The target was a type IV pilin-like G/H family protein from Cyanophyceae, or possibly one domain of it. Its site comprised a glutamate-rich helix with a small nonpolar patch, together with the neighbouring C-terminal strand and tail. The binder was a nanobody (VHH), and residues were numbered sequentially along each chain, without an antibody numbering scheme. All structures and outcomes described here were predicted by a model; none was measured.

Target sequence: MLKCGPVKQSAVEENIESINLAQEAHFSEKKSFANDFNKLGIRLQKQGDDYEYSTRATSSAAFSYGISQSKGLNSYVGAVFVVPATGVKSKAAATREMTTVTILCQANAPGAMKPVEPAYQNGEVACGSNTTEIYRYSP

Starting binder sequence: QVQLVESGGGLVQAEGSLRLSCLVSGDISGVRAMGWYRQAPGKQREFVARIFGNGALQYADSVRGRFTISKDNSKKTLYLQMGSLQPEDTAVYYCRLLSRGDYWGQGTQVTVSS

Predicted structure:
């Protein structure tokens, strides 16, 4: 389709984004998150990659990790949360709608320490301690 | 800024085929993912298919084997080839592009008659 421009995201960010988007799709279709990559149907780009990837799920969230295998590289954690749909417009539906919010967080310091997971608290999705938000979005 | 315009929808008989197009205009640098979603009347929008920045493809289970997502970089166009269409595929189909921003088209109606 479209060629990527001269600015390109790092491979680790692309891989975690792929996992997050696959979890978003899994929830849209199955109303649950997947606990392993086999159920997501994606392939990660791992050649030359100094990261180890994993995913885990709860009933209301999926978390995805890129753990640095190099002392000079920062680890990443992403999440997909189930949240109330923004802008419920009609009482006639009488149905509480849910959607997802996706966030990617980067550890502030390099190394292999597992980053603190993002949280959904008091109606807000946010990165955990000692991590910085790279981006967020929802379908 | 980016704009997306879907086309190719219409009325088709069951077991038929359609190809949807999504023309992308504007700043397309840094594309991370692009894909198709659909929304049937009275239902939430659901994922159909996508291409990731690294070239990986993903399909919803309900369309795997019947739909094919592809792109033409020279035409700045994303495609969804839909085969073996069934009435339950009836929906408005939306193109989505995730880059520095998150962009959606206005949708194109697909109606599959039995």
């Amino acid at each position: 389709m479209l060629k990527c421009g001269p600015v390109k995201q790092s491979a680790v960010e692309e891989n975690i984004e792929s996992i997050n988007l696959a979890q978003e799709a899994h929830f849209s279709e199955k109303k649950s998150f997947a606990n392993d990559f086999n159920k997501l149907g994606i392939r990660l780009q791992k050649q030359g990659d100094d990261y180890e990837y994993s995913t885990r799920a709860t009933s209301s969230a999926a978390f995805s990790y890129g753990i640095s295998q190099s002392k000079g590289l920062n680890s990443y954690v992403g999440a997909v949360f189930v949240v109330p749909a923004t802008g419920v417009k009609s009482k006639a539906a009488a149905t509480r709608e849910m959607t997802t919010v996706t966030i990617l967080c980067q550890a502030n310091a390099p190394g292999a320490m597992k980053p603190v997971e993002p949280a959904y608290q008091n109606g807000e999705v946010a990165c955990g301690s000692n991590t910085t938000e790279i981006y967020r979005y929802s379908p | 800024q980016v704009q997306l315009v879907e086309s190719g929808g219409g009325l088709v008989q069951a077991e038929g085929s359609l190809r949807l197009s999504c023309l992308v205009s504007g700043d397309i640098s840094g594309v991370r993912a692009m894909g198709w979603y659909r929304q049937a009347p009275g239902k939430q929008r659901e994922f159909v298919a996508r291409i990731f920045g690294n070239g990986a493809l993903q399909y919803a289970d309900s369309v795997r084997g019947r739909f094919t997502i592809s792109k033409d970089n020279s035409k700045k166009t994303l495609y969804l080839q839909m085969g073996s269409l069934q009435p339950e595929d009836t929906a408005v189909y939306y193109c989505r592009l995730l880059s520095r921003g998150d962009y959606w088209g206005q949708g194109t109606q697909v109606t599959v008659s039995s």

In the starting complex, binder Arg50, Phe52 and Leu98 surrounded target Leu21. Binder Arg50 and Arg96 formed salt bridges with target Glu24, to which binder Tyr37 also hydrogen-bonded, and CDR3 rested against target Tyr137. Each step was made on the running best, and only improvements were carried forward.

By the model's reckoning, the Asp102Ser variant was a much stronger binder than the starting design, and it became the running best. This CDR3 aspartate had rested on target Tyr137, whereas serine only grazed target Ser138. The backbone of binder Ser99 gained a hydrogen bond to target Tyr137, suggesting that a smaller, neutral residue let the loop settle against the tail.

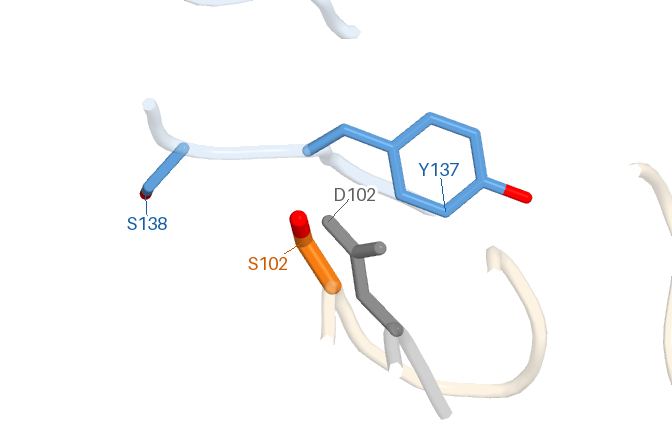
Asp102Ser is shown with target Tyr137 and Ser138, with the old side chain in gray, the new one in orange and target residues in blue. Only one of the repeated predictions is pictured each time, with dashes for its possible hydrogen bonds; the description keeps to bonds found in a majority of the models.

With Val31Asp in CDR1, the binder was expected to bind far less tightly. Neither residue made a steady contact with the target, so direct contacts did not explain the result. Elsewhere, binder Arg32 stopped packing against target Glu17, and binder Arg96 lost its hydrogen bond to the backbone of target Ser138.

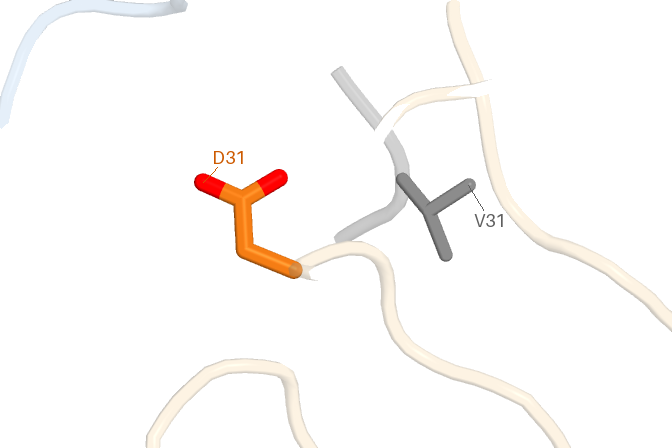
Val31Asp is shown with the old binder laid onto the new pose and no target residue near enough to draw.

Per the model, combining Ala33Pro in CDR1 with Phe52Ile and Gly53Ser in CDR2 greatly impaired recognition of the target. Proline pressed more closely on target Leu21 than alanine had, but isoleucine kept little of the ring's contact with target Ser18 and Leu21, and position 53 remained unengaged. The binder shifted, and its Tyr37 lost the hydrogen bond to target Glu24. No single change could be blamed.

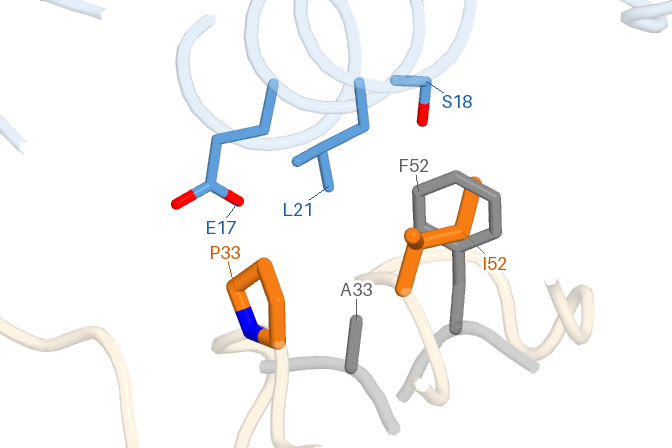
Phe52Ile and Ala33Pro are shown with target Glu17, Ser18 and Leu21.

The complex with the Arg96Lys variant was predicted to be much weaker than that of the running best. In CDR3, arginine had linked target Glu24 to the backbone of target Ser138; lysine merely brushed target Ser28 in a shifted pose. Positive charge alone therefore seemed insufficient in this design, perhaps because one amino group could not span both partners as the guanidinium had.

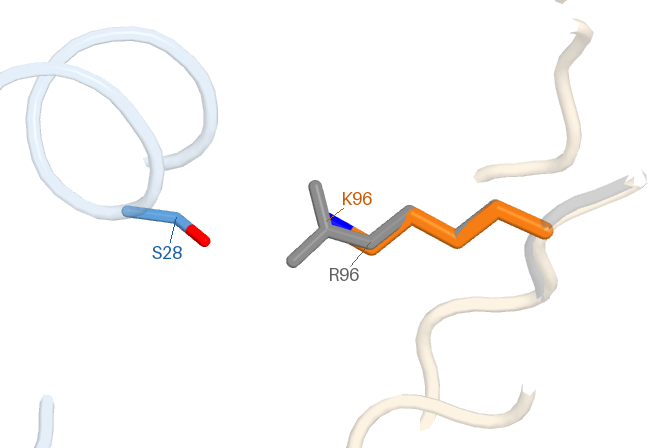
Arg96Lys is shown with target Ser28, the old binder laid onto the new pose.

Carrying Val31Ile, Ala33Pro and Phe52Ile, the binder was computed to bind far worse than the running best. Position 31 still had no steady partner, proline lay against target Glu17 and Leu21, and binder Ile52 retained target Ser18 but lost Leu21. Again the pose moved, and binder Tyr37 parted from target Glu24.

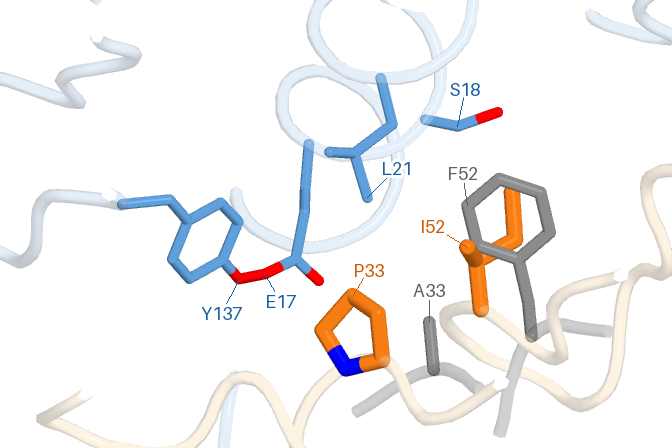
Phe52Ile and Ala33Pro are shown with target Glu17, Ser18, Leu21 and Tyr137.

Following Phe52Ile, Gly53Ser and Gly101Glu, the modelled complex was more stable, and all three changes entered the running best. Isoleucine kept the contact with target Leu21, serine reached target Cys4, and the CDR3 glutamate only skimmed target Ser138. As the pose shifted, binder Arg96 lost its salt bridge to target Glu24, while binder Ser99 exchanged its bond to target Tyr137 for a backbone-to-backbone hydrogen bond with target Ser138. This step alone could not apportion the gain.

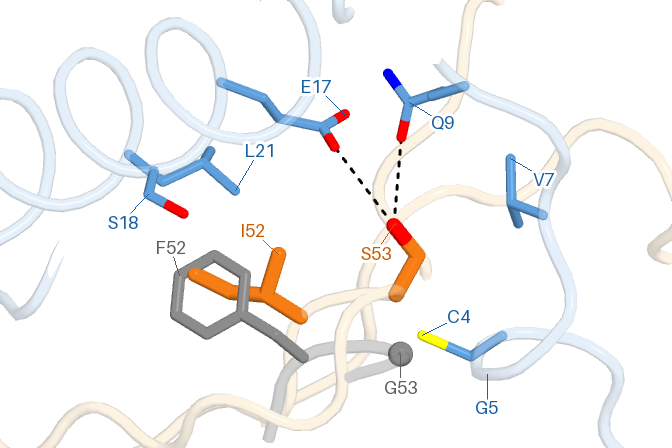
Phe52Ile and Gly53Ser are shown with target residues including Cys4, Glu17, Ser18 and Leu21.

The Ser99Asn variant was, by the model's reckoning, a weaker binder than the running best. Asparagine lost the backbone bond to target Ser138 and made only glancing contact with target Tyr137. Neighbouring binder Arg100 also lost a salt bridge to target Glu133, suggesting that the larger side chain unsettled this part of CDR3.

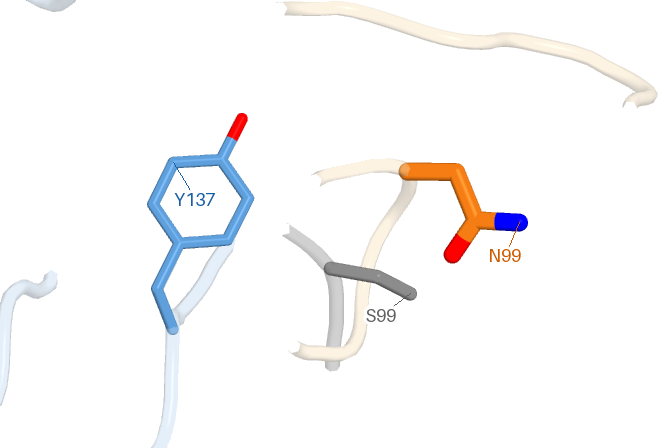
Ser99Asn is shown with target Tyr137.

With Ile28Leu, Ser99Asp and Arg100Gly, the binder was expected to bind less tightly. In CDR1, leucine lost isoleucine's contact with target Leu2. In CDR3, both changed positions lost their backbone hydrogen bonds to target Ser138, and glycine could not replace arginine's salt bridge to target Glu133. The pose also shifted, and any of these effects could have contributed.

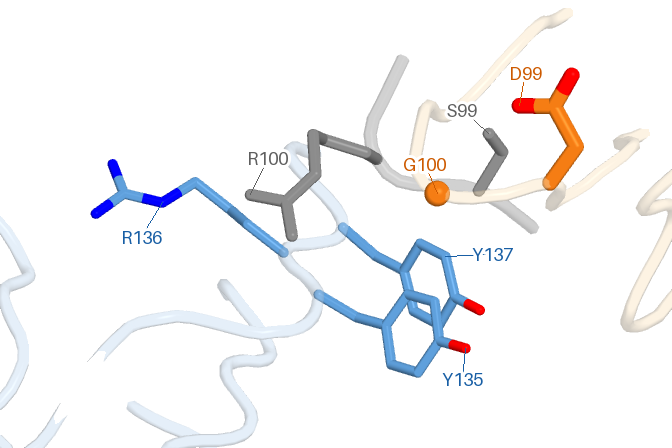
Arg100Gly and Ser99Asp are shown with target Tyr135, Arg136 and Tyr137, the old binder laid onto the new pose.

Per the model, Ser99Phe impaired recognition of the target. Phenylalanine scarcely met target Tyr137, offering little aromatic packing in return for the lost backbone bond to target Ser138. Binder Arg100 also released target Glu133 and Ser138.

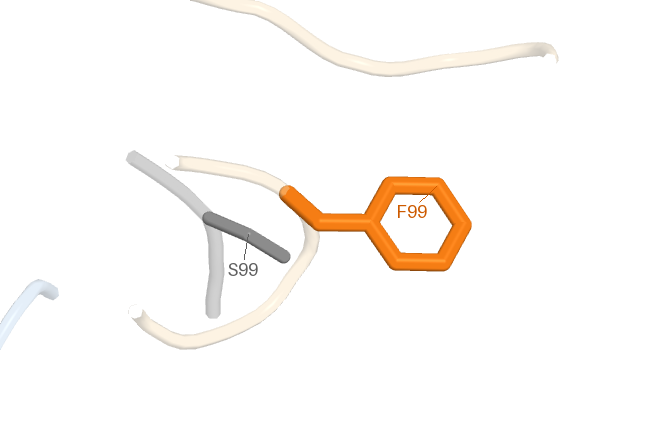
Ser99Phe is shown with the old binder laid onto the new pose and no target residue near enough to draw.

The complex with the Ala33Pro variant was predicted to be tighter, and this variant became the running best. Alanine had only brushed target Cys4 and Leu21, whereas the nonpolar proline ring packed against target Leu21 and Tyr137, spanning helix and strand. CDR2 gained contacts with target Glu14, Glu17 and Ser18, although binder Arg32 lost its salt bridge to target Glu17.

This design differed from the much poorer variant of the third step only by Gly101Glu. That change therefore mattered in this background, although the glutamate's own slight contact did not explain why; replacing a flexible glycine may have altered the shape of CDR3.

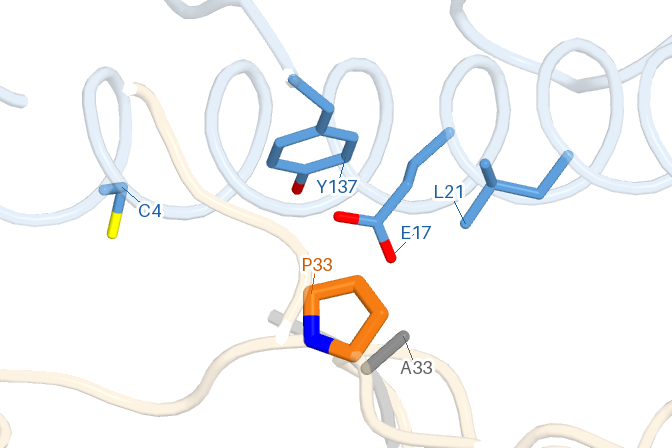
Ala33Pro is shown with target Cys4, Glu17, Leu21 and Tyr137.

Carrying Ser99Tyr, the binder was computed to bind far worse than the running best. Tyrosine traded the backbone bond to target Ser138 for faint contacts around target Cys4 and the tail. Binder Arg100 lost both its salt bridge to target Glu133 and its backbone pairing with target Arg136, consistent with a bulky ring holding the chains apart.

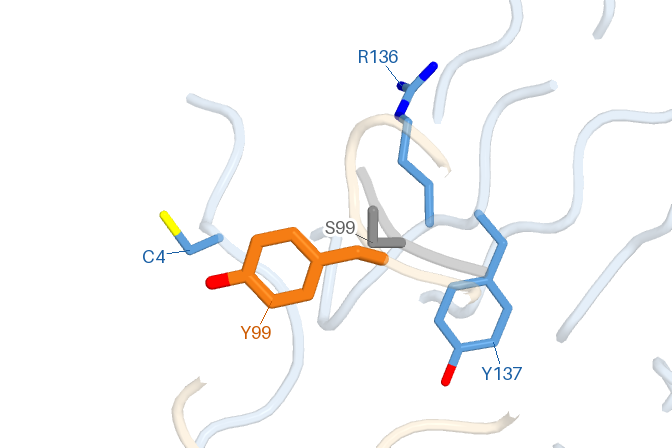
Ser99Tyr is shown with target Cys4, Arg136 and Tyr137.

Following Ser102Asn, the modelled complex was less stable. Serine had hydrogen-bonded to the backbone of target Pro139, while asparagine only grazed that residue and target Ser138. The short hydroxyl side chain probably suited the spacing better than the longer amide.

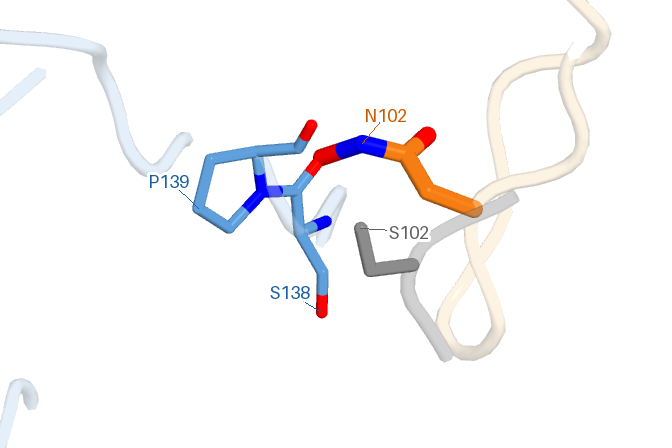
Ser102Asn is shown with target Ser138 and Pro139.

By the model's reckoning, the Arg50Gly variant was a far weaker binder than the running best. This CDR2 arginine had lain against target Leu21, hydrogen-bonded to its backbone and formed a salt bridge with target Glu24. The variant could not be placed reliably on the target, plausibly because glycine had no side chain to fill these roles.

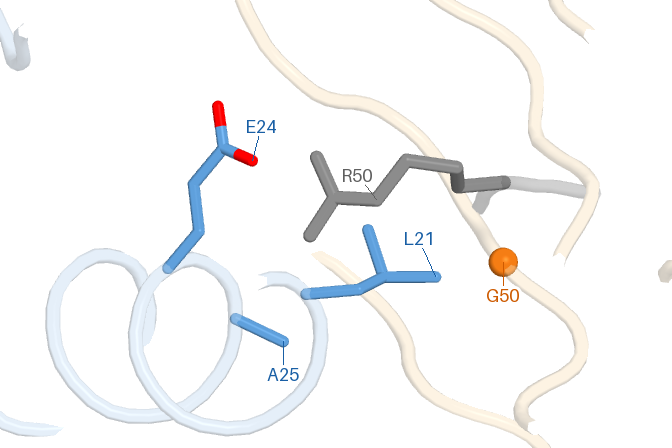
Arg50Gly is shown with target Leu21, Glu24 and Ala25.

With Ile52Val, Leu98Ala and Ser99Arg, the binder was expected to bind much less tightly. Valine preserved the contacts with target Ser18 and Leu21, but alanine lost leucine's nonpolar packing against target Leu21 and Tyr137. In a shifted pose, arginine formed a salt bridge with target Glu17 in place of the backbone bond to target Ser138. The CDR3 losses offered a likely explanation, though the changes were not separated.

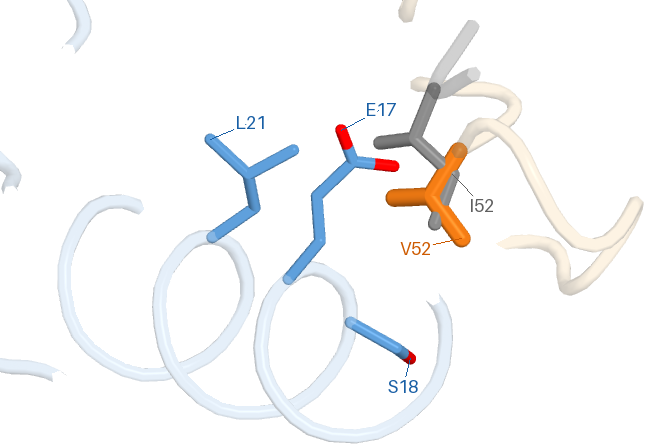
Ile52Val is shown with target Glu17, Ser18 and Leu21.

Per the model, Pro33Tyr, Ser53Tyr and Gln58Met together severely impaired recognition of the target. Proline had packed against target Leu21 and Tyr137, serine had hydrogen-bonded to target Glu17, and the CDR2 glutamine had bonded to the backbone of target Ser18. Two added rings may have crowded the helix, and methionine lacked glutamine's amide, but no dependable pose emerged to support either explanation.

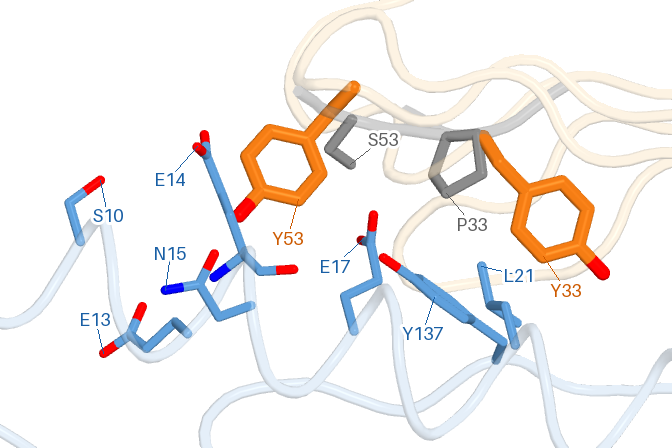
Ser53Tyr and Pro33Tyr are shown with target residues including Glu14, Glu17, Leu21 and Tyr137, the variant laid onto the earlier design's pose.

The complex with the Arg96Thr variant was predicted to be about as tight as that of the running best, and the change was not kept. Threonine lost arginine's bond to the backbone of target Ser138, but binder Arg100 and Ser102 gained backbone pairing with that residue. Arg96 no longer bridged to target Glu24, which may explain why it was replaceable here when lysine had been so costly earlier.

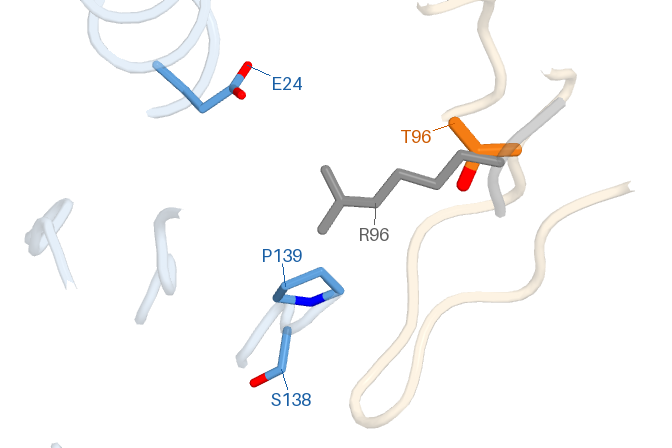
Arg96Thr is shown with target Glu24, Ser138 and Pro139.

Carrying Ser99Ala, the binder was computed to bind much like the running best, which stayed unchanged. Alanine preserved the backbone hydrogen bond with target Ser138. Small size thus appeared to matter more here than the serine hydroxyl.

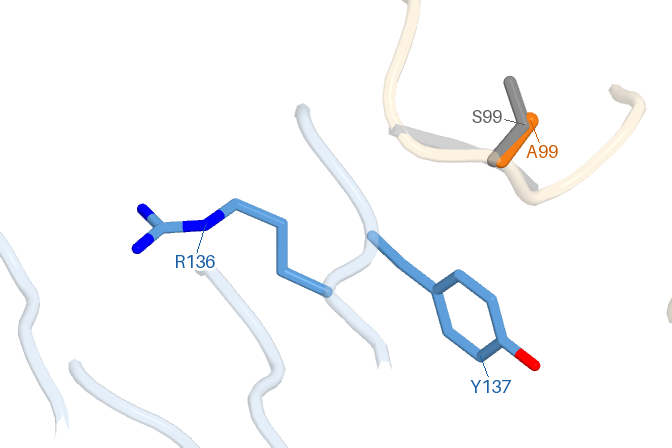
Ser99Ala is shown with target Arg136 and Tyr137.

Following Ser99Leu, the modelled complex was far less stable. Leucine only skimmed target Arg136, Tyr137 and Ser138, losing the backbone bond to the last, and binder Arg100 lost its backbone pairing with target Arg136. Since nonpolar alanine had been tolerated, bulk was the probable cause.

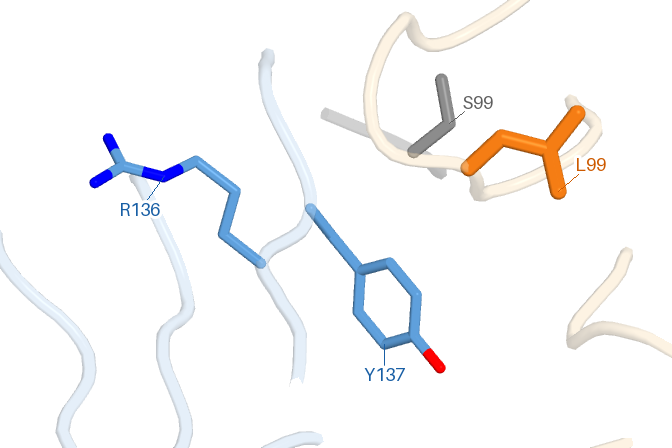
Ser99Leu is shown with target Arg136 and Tyr137.

The best design overall came from the tenth step and carried Ala33Pro, Phe52Ile, Gly53Ser, Gly101Glu and Asp102Ser. It was predicted to bind far better than the starting design, with a confidently modelled interface.

Final binder sequence: QVQLVESGGGLVQAEGSLRLSCLVSGDISGVRPMGWYRQAPGKQREFVARIISNGALQYADSVRGRFTISKDNSKKTLYLQMGSLQPEDTAVYYCRLLSRESYWGQGTQVTVSS

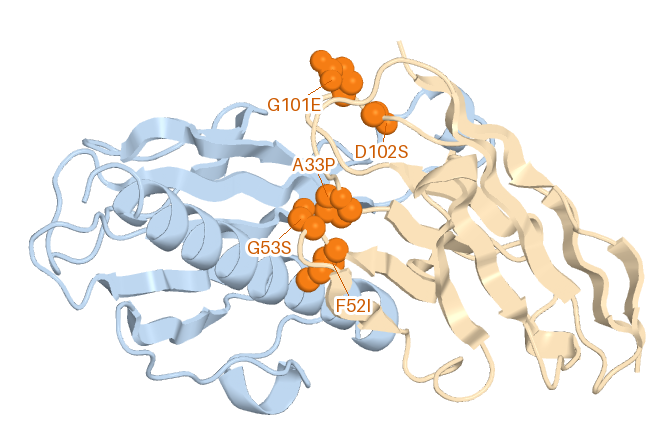
The whole final complex is shown with the target in pale blue, the binder in pale orange and the side chains that differ from the start as orange spheres.

Taken together, the predictions favored a binder that gripped the helix with side chains and paired with the C-terminal segment through its backbone. Nonpolar binder Pro33, Ile52 and Leu98 covered target Leu21, with the proline and leucine also reaching target Tyr137. Binder Arg50 supplied a long, cationic partner for target Glu24, supported by binder Tyr37, while polar binder Ser53 and Gln58 hydrogen-bonded along the helix. Framework Phe47 and Asp61 met the helix's far end but were never varied.

In CDR3, the predictions favored serine or alanine at position 99, glutamate over glycine at 101 and serine at 102, with binder Arg100 facing target Glu133. They disfavored larger side chains at 99, glycine at 50, aspartate at 31 and lysine at 96 while arginine there still bridged to target Glu24. Combinations that shortened Leu98 or placed rings at 33 and 53 also fared poorly, and proline at 33 was favored only in the design that already carried Glu101.